Client: The target is the membrane-bound lysozyme inhibitor of C-type lysozyme from Wohlfahrtiimonas.

Target sequence: MKKAIKIITLSAAALALGACATTEPSAFKGYETATVENYVCGADKVTATFMNNDQNSIALVSVNGEAPVLLANVISASGAKYAGGIYELWTKGKTATFTNFMGQSKNGVACKSAS

Starting nanobody, numbered sequentially along the chain: DVQLVESGGGLVQAGGSLRVSCAASGRTRSIRGMGWFRQAPGKEREFVAAINLLSGSTYYADSVKGRFTISRDSAKNTVYLQMNSLKPEDTAVYYCAALKVNVDLFLFKEKYYDYWGQGTQVTVSS

This is the structural model for those sequences.
């Protein structure tokens, strides 16, 4: 009775939202989104979307809700380092360090995962 | 598209040494890290050791530091776990795993690993 009508409406809305929300730009075709990590790096909220294909590892980094900046995985003596624009995100062991090269600190800021 | 095969498990007396190996095949260019996990009877699977295949950084659980060494061959398709000064508490099935994302924090947690081997039994008798 009344439940069937509500179920039909929800199903139609869910399909429309799912189809529209999942379209990727053609420039990133072939990349897999491995995970989205939310960090707190001092006063900054840093959201990193890690994506990869067979050849490349990249991170799309949004600082405080701003438009994402692309960081590419670069060579490092230890850990995993992503660099691009004015930013660097360096993960080593259980730590992460975020550097804004136009900011005040050359050594970056320690980050904690936000749950 | 990536297969992991462990070998080298067996029975060894306490204080002894054993080396287990994990050979990766298939689309191996996609993997960025490899690690070892173990599961003792009646316990949850736990992290043992991992290596970042790009930087060469290695990481160990506190319970094995100084006794176990993870390494790899020059082709980066095989990783090894050298286990020295073995204790009965090290008795477990040892699983090799590989992941596709180059983030060192992920090396410690099994949920981030995309590929798993079948496991190899290591038994340490007193």

Consultant: Every structure and outcome here is computed, and none rests on measurement.

Client: Is Val101Phe, in the binder's CDR3, an upgrade?

Consultant: Yes, a predicted upgrade. Valine packs against the target's Ala34 and Phe50, while phenylalanine keeps both and also reaches Glu32, Thr33, Met51 and Asn52. The binder's Lys100 and Asp104 gain hydrogen bonds as well. The broad ring seems to cover a surface that valine leaves partly bare. This mutant becomes the reference, the best design so far, on which further substitutions are made.

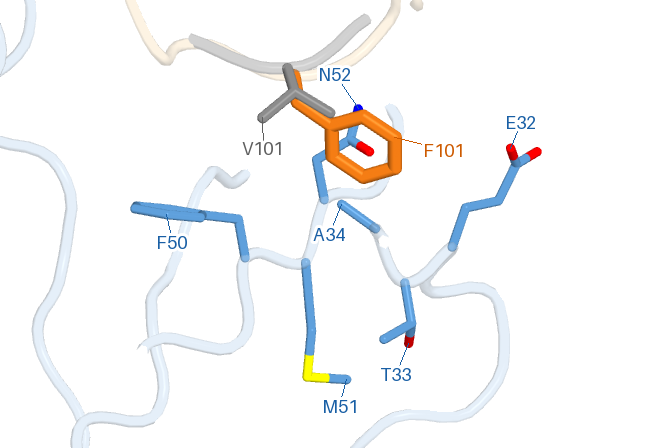
Val101Phe, with the old side chain in gray, the new one in orange and the target's Glu32, Thr33, Ala34, Phe50, Met51 and Asn52 in blue. The close-ups each come from a single predicted structure, whose polar contacts are dashed; the description keeps to bonds found in a majority of the models.

Client: Is Arg27Tyr, in CDR1, likely to make the binder stickier toward the target?

Consultant: No, it is predicted to be less sticky. Arginine forms a salt bridge with the target's Asp54. Tyrosine packs against that aspartate and hydrogen-bonds to it, but offers no opposite charge, which probably matters. The binder's Arg32 also loses its hydrogen bond to the target's Ser57. We keep Arg27.

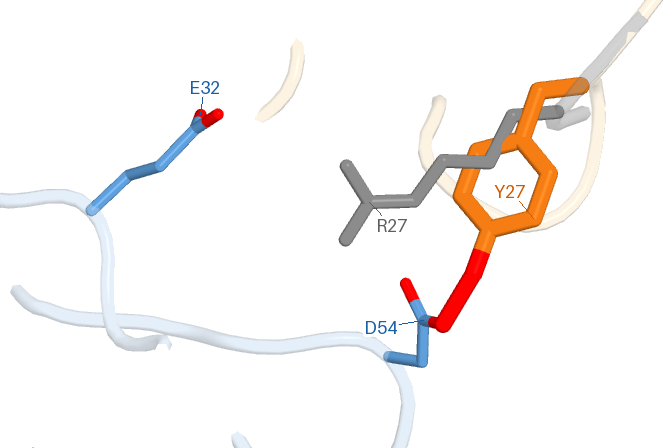
Arg27Tyr beside the target's Glu32 and Asp54.

Client: If Phe101Ile were the only difference from the reference, would binding remain the same?

Consultant: No, predicted binding would decrease. Of the ring's partners on the target, isoleucine retains only Phe50 and Asn52, and the binder's Asp104 loses its hydrogen bond to the target's Gly93 backbone. Taken with valine, this suggests that being hydrophobic is not enough here, and that the reach of a flat ring counts. Phe101 stays.

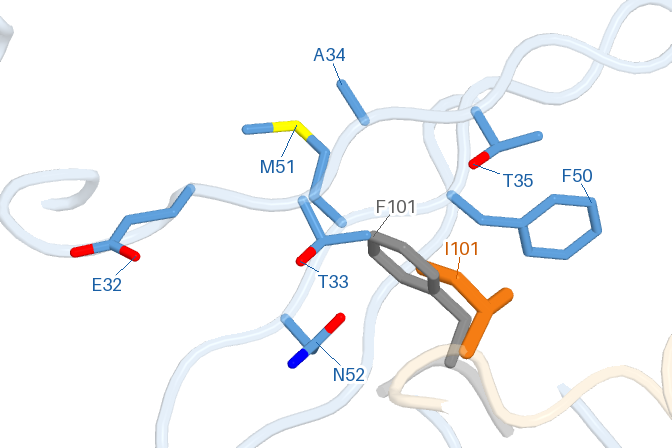
Phe101Ile against the target's Glu32, Thr33, Ala34, Phe50, Met51 and Asn52.

Client: Would Arg29Ile in CDR1, together with Asn102Leu in CDR3, compromise the binder's hold on the target?

Consultant: Yes, severely, according to the prediction. Arg29 only grazes the target's Asp54 and Gln55, and isoleucine packs against Asp54. Leu102 keeps the backbone hydrogen bond to the target's Tyr82, but trades asparagine's bond to Asn73 for packing on Ala80. Both substitutions put hydrocarbon beside polar groups, a plausible cost, though their shares cannot be separated. Neither is kept.

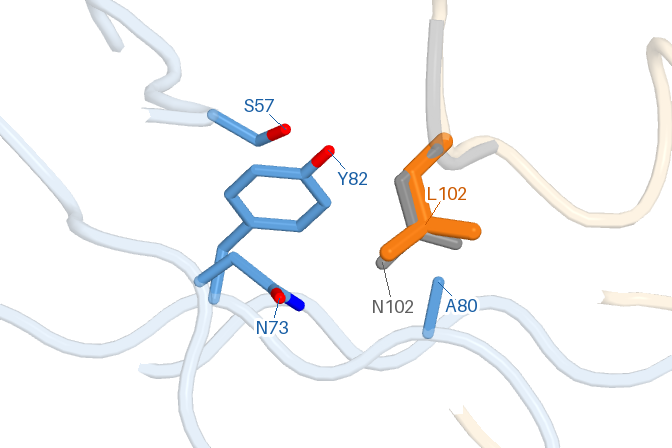
Asn102Leu near the target's Ser57, Asn73, Ala80 and Tyr82.

Client: Is Asn52Trp, in CDR2, an upgrade?

Consultant: No, a large predicted downgrade, with no reliable bound pose. In the reference, the binder's Asn52, Ser55 and Ser57 all hydrogen-bond to the backbone of the target's Gly79. A bulky indole probably cannot fit into such a close polar cluster, though without a pose that remains an inference.

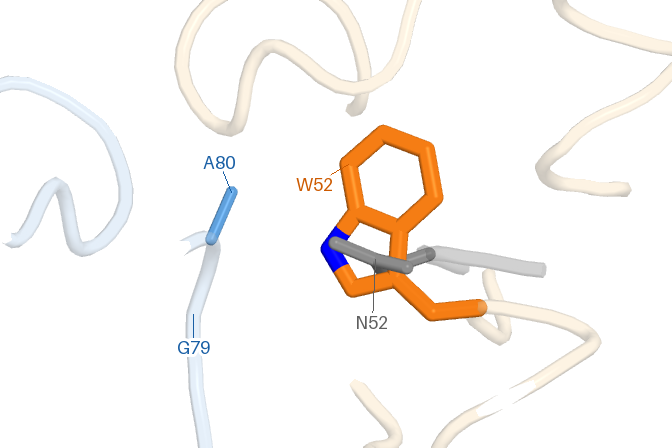
Asn52Trp in the binder, beside the target's Gly79 and Ala80.

Client: Is Asp104Asn, in CDR3, likely to make the binder stickier?

Consultant: No, it is expected to be far less sticky, and no convincing complex emerges. Asp104 lies against the target's Gly79, Thr91, Lys92 and Gly93, bonding to Thr91 through its own backbone and also to the backbone of Gly93. Asparagine is nearly the same shape, so the missing negative charge is the natural suspect. Aspartate is retained.

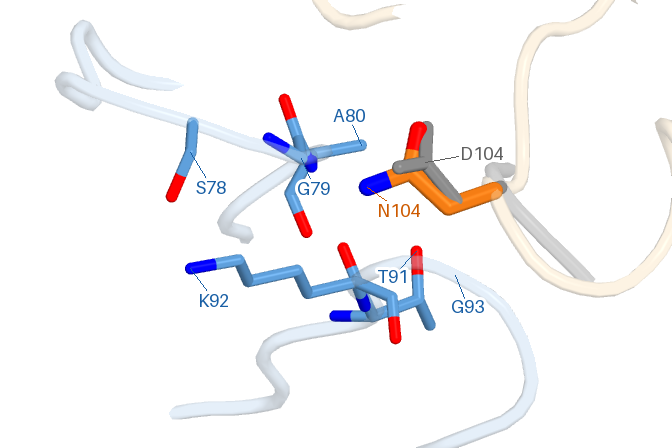
Asp104Asn laid onto the reference pose, with the target's Gly79, Thr91, Lys92 and Gly93.

Client: If Val103His and Phe108Glu, both in CDR3, were the only differences from the reference, would binding remain the same?

Consultant: No, predicted binding would fall sharply, and the mutant's placement is uncertain. In the reference, Val103 packs against the target's Phe50 and Thr91, and Phe108 against Gly93 and Lys94. Both nonpolar side chains give way to polar ones, so either or both could be responsible. The pair is dropped.

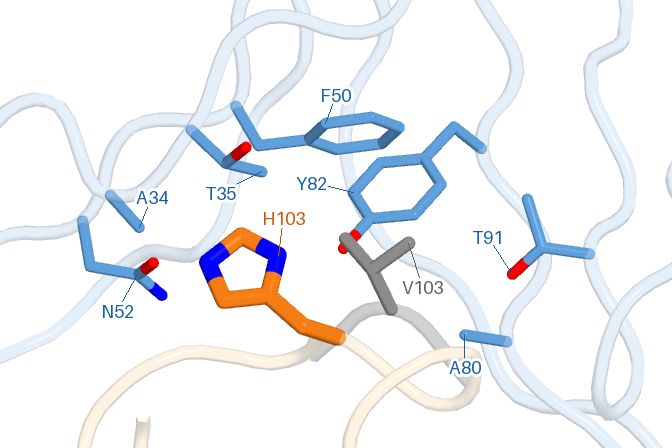
Val103His near the target's Ala34, Phe50, Tyr82 and Thr91.

Client: Would Phe108Lys on its own compromise the hold?

Consultant: Yes, it is predicted to weaken it greatly, leaving no trustworthy pose. The ring that rests on the target's Gly93 and Lys94 gives way to a flexible, charged chain. Lost packing is a plausible cause, and would apply to glutamate too, while repulsion from Lys94 may add to it here. Phe108 remains.

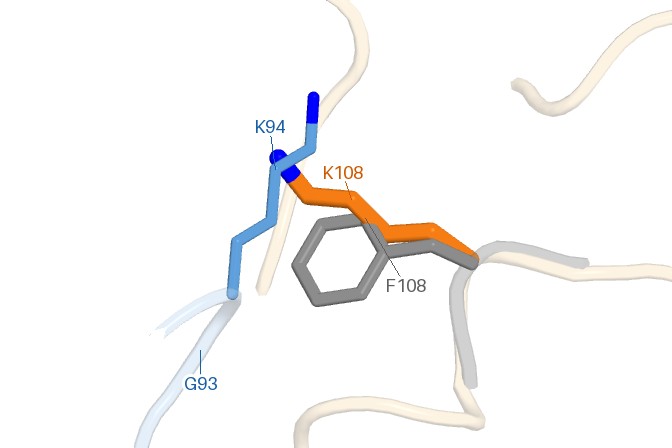
Phe108Lys laid onto the reference pose, beside the target's Gly93 and Lys94.

Client: Is Arg27Tyr combined with Asp104Gly an upgrade?

Consultant: No, the computed result is a steep downgrade with no dependable pose. Tyrosine removes the charge that pairs with the target's Asp54, and glycine removes the side chain lying along its Thr91 to Gly93 stretch. Arg27Tyr alone costs less and retains a pose, so adding glycine appears to deepen the loss, though we have no mutant with glycine alone.

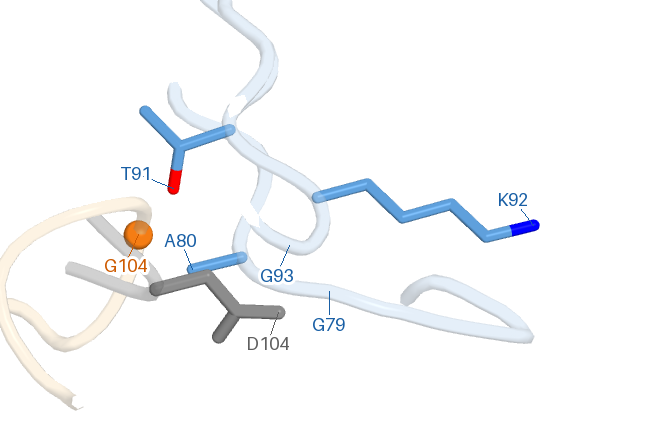
Asp104Gly laid onto the reference pose, near the target's Gly79, Thr91, Lys92 and Gly93.

Client: Is Phe106Tyr, in CDR3, likely to make the binder stickier?

Consultant: Yes, it is predicted to be stickier. Phenylalanine packs against the target's Ala34, Glu37 and Phe50. Tyrosine gives up Phe50, keeps the other two and adds a hydrogen bond to Glu37, while the binder's Tyr112 loses its own bond to that glutamate. A hydroxyl on the ring seems to suit the neighboring carboxylate. This mutant, carrying Phe101 and Tyr106, is now the reference.

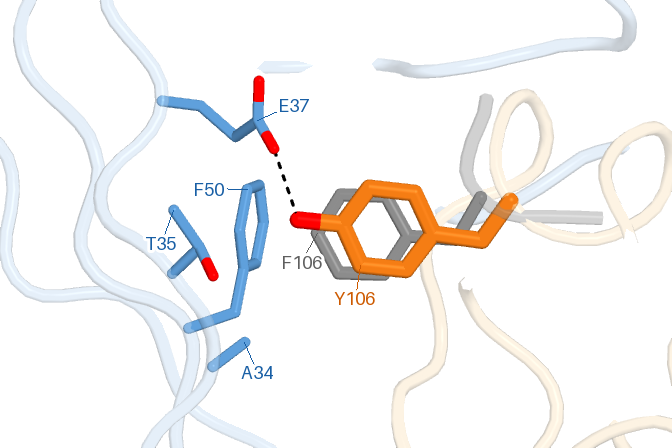
Phe106Tyr with the target's Ala34, Thr35, Glu37 and Phe50.

Client: If Asp104Glu were the only difference from that reference, would binding remain the same?

Consultant: No, it would decrease in the prediction. Glutamate retains all of aspartate's contacts and adds packing on the target's Ala80, so the contacts do not explain the loss. Unlike asparagine, it preserves a bound pose, which suggests that the charge is important and that the shorter acid fits better. Asp104 stays.

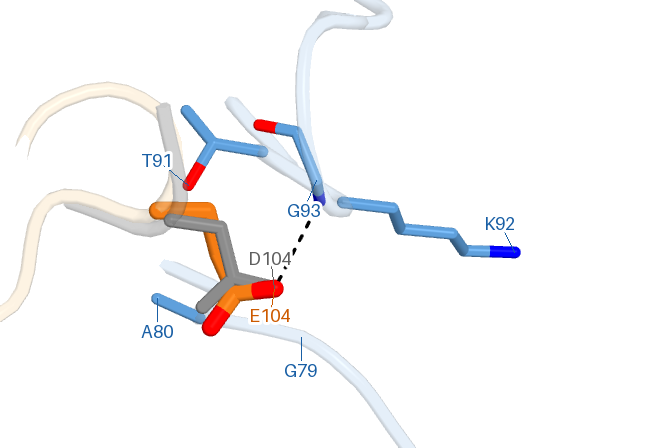
Asp104Glu among the target's Gly79, Ala80, Thr91, Lys92 and Gly93.

Client: Would Arg29Thr compromise the hold?

Consultant: Yes, the modelled hold weakens. Arginine only brushes the target's Asp54 and Gln55, and threonine just brushes Asp54, so direct contacts explain little. A positive charge near that aspartate may help from a distance, and the earlier isoleucine removes that charge too. We keep Arg29.

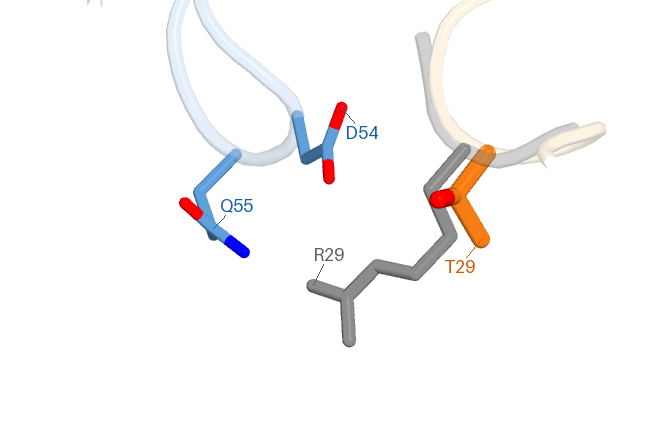
Arg29Thr near the target's Asp54 and Gln55.

Client: Is Ser57Glu, in the binder's CDR2, an upgrade?

Consultant: No, a major predicted downgrade. Glutamate gains a salt bridge to the target's Lys92 and packs against Ser78, but serine's hydrogen bond to the Gly79 backbone disappears. So do the bonds to that backbone from the binder's Asn52 and Ser55. One new charge pair apparently cannot pay for disrupting the whole cluster, and serine stays.

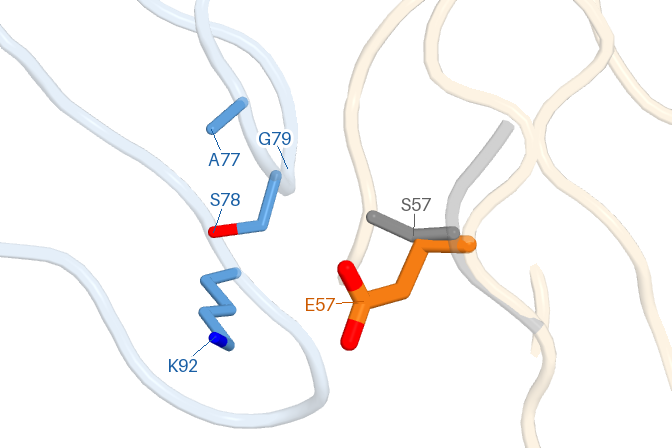
Ser57Glu in the binder, beside the target's Ser78, Gly79 and Lys92.

Client: Are Lys100Thr and Leu105Gln, together in CDR3, likely to make the binder stickier?

Consultant: Yes, the pair is expected to be stickier. Thr100 gives up lysine's packing and salt bridge with the target's Glu32, but keeps its backbone bond to the target's Asn52. Gln105 trades leucine's packing on the target's Lys94 for hydrogen bonds to Glu37 and Tyr39, plus packing on Tyr39, and retains the backbone bond to Gly93. An amide seems well matched to those polar partners, but neither substitution can be credited alone. Both join the reference.

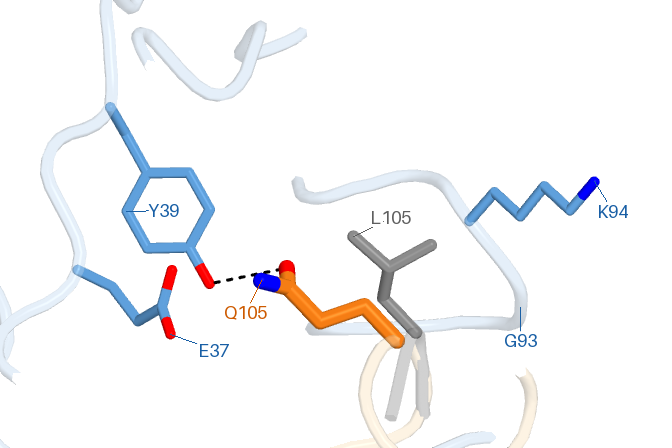
Leu105Gln with the target's Glu37, Tyr39, Gly93 and Lys94.

Client: If Asp104Gln were the only difference from this reference, would binding remain the same?

Consultant: No, computed binding would drop steeply, with no credible pose. Glutamine is both longer than aspartate and uncharged. Of the replacements at this position, only glutamate yields a reliable complex, which strengthens the inference that the site around the target's Lys92 and Gly93 prefers an acid. Asp104 is kept.

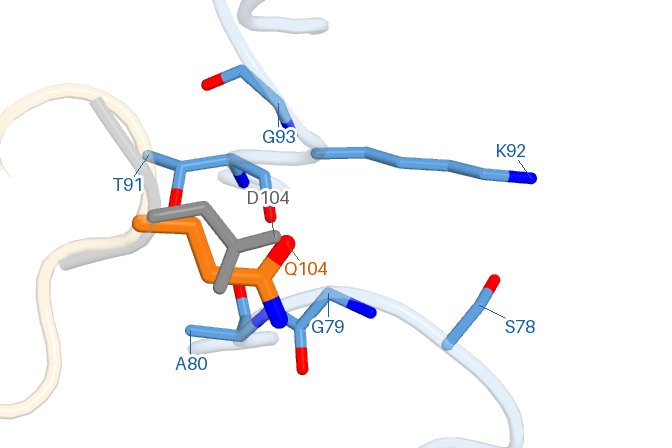
Asp104Gln laid onto the reference pose, with the target's Gly79, Thr91, Lys92 and Gly93.

Client: Would Val103Thr compromise the hold?

Consultant: Yes, and the predicted loss is large. Threonine still packs against the target's Phe50, as valine does, and also touches Thr91, but the binder's Gln105 loses its hydrogen bond to Glu37. The two side chains are similar in shape, so the likely cost is a hydroxyl placed in a nonpolar spot. That would also fit the mutant carrying histidine here. Valine remains.

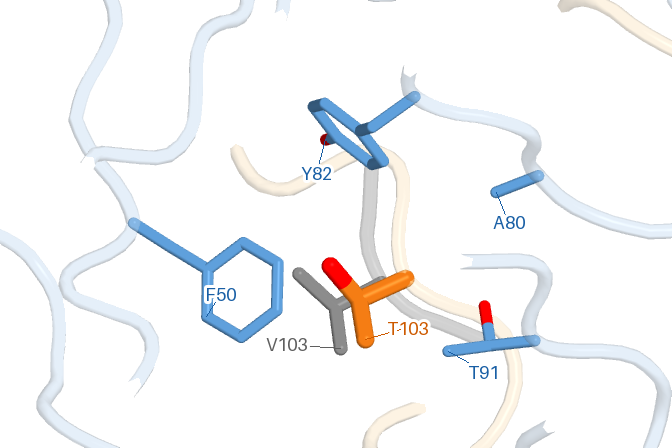
Val103Thr near the target's Phe50, Ala80, Tyr82 and Thr91.

Client: Is Ser30Ala, in CDR1, an upgrade?

Consultant: No, more of a sidegrade, with predicted binding about the same. Serine makes only glancing contact with the target's Asn52 and Asp54, and alanine only with Asp54, while the binder's Arg29 settles against Asp54 and Gln55. The hydroxyl seems to contribute little. The reference keeps Ser30.

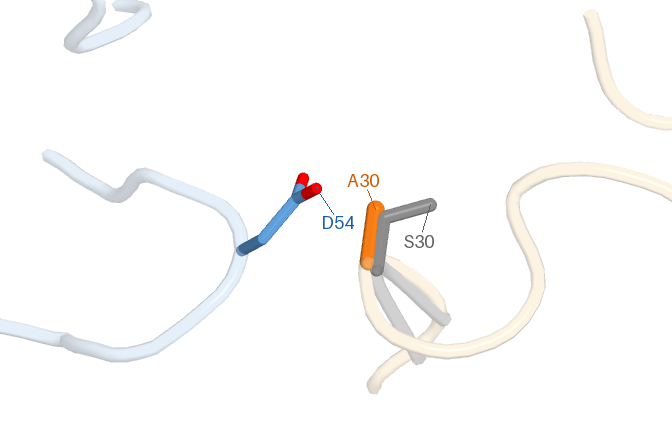
Ser30Ala beside the target's Asp54.

Client: Are Arg27Asn and Asn102Asp together likely to make the binder stickier?

Consultant: No, the prediction is far less sticky, with no well-defined pose. Asn27 cannot form arginine's salt bridge to the target's Asp54. Asp102 puts a charge where a neutral amide hydrogen-bonds to the target's Asn73, and it cannot donate a side-chain hydrogen bond. Either could hurt, and neither is carried forward.

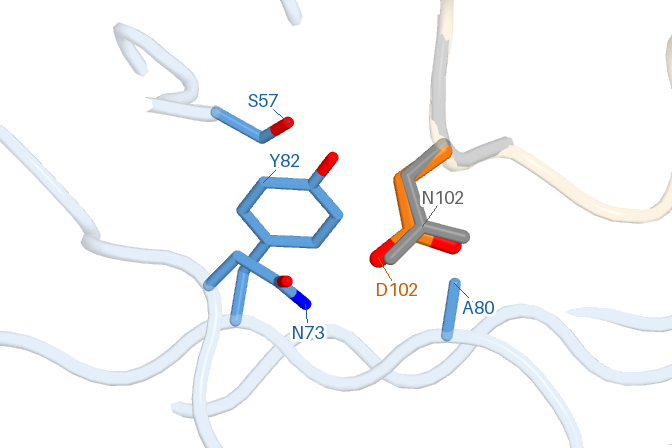
Asn102Asp laid onto the reference pose, near the target's Ser57, Asn73, Ala80 and Tyr82.

Client: Which design comes out best overall?

Consultant: The one carrying Lys100Thr, Val101Phe, Leu105Gln and Phe106Tyr, all in CDR3. It is predicted to bind far better than the starting nanobody, and its interface is modelled with confidence.

Its sequence is: DVQLVESGGGLVQAGGSLRVSCAASGRTRSIRGMGWFRQAPGKEREFVAAINLLSGSTYYADSVKGRFTISRDSAKNTVYLQMNSLKPEDTAVYYCAALTFNVDQYLFKEKYYDYWGQGTQVTVSS

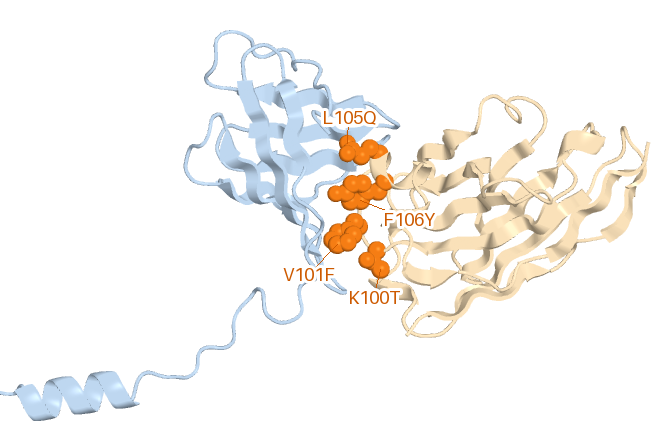
The whole final complex, with the target in pale blue, the binder in pale orange and the side chains that differ from the start as orange spheres.

Client: So what does this target want from a binder?

Consultant: The predictions favor a CDR3 that combines close packing with well-placed polar groups. They favor a broad aromatic ring at 101 and a small nonpolar valine at 103, both against the target's Phe50, with phenylalanine at 108 over its Gly93 and Lys94. Position 104 does best with aspartate. The target's Glu37 and Tyr39 suit hydrogen-bonding partners: tyrosine at 106 for Glu37, and glutamine at 105 for both, though the latter's support comes only alongside Thr100. Asparagine looks preferable at 102, on evidence from double mutants alone.

Outside CDR3, the predictions favor the binder's small polar Asn52, Ser55 and Ser57 around the target's Gly79 backbone, and arginines at 27 and 29 near its Asp54, while position 30 tolerates alanine. They argue against larger side chains in that CDR2 cluster, smaller aliphatic ones at 101, polarity at 103, charge at 108, and neutralizing or lengthening Asp104.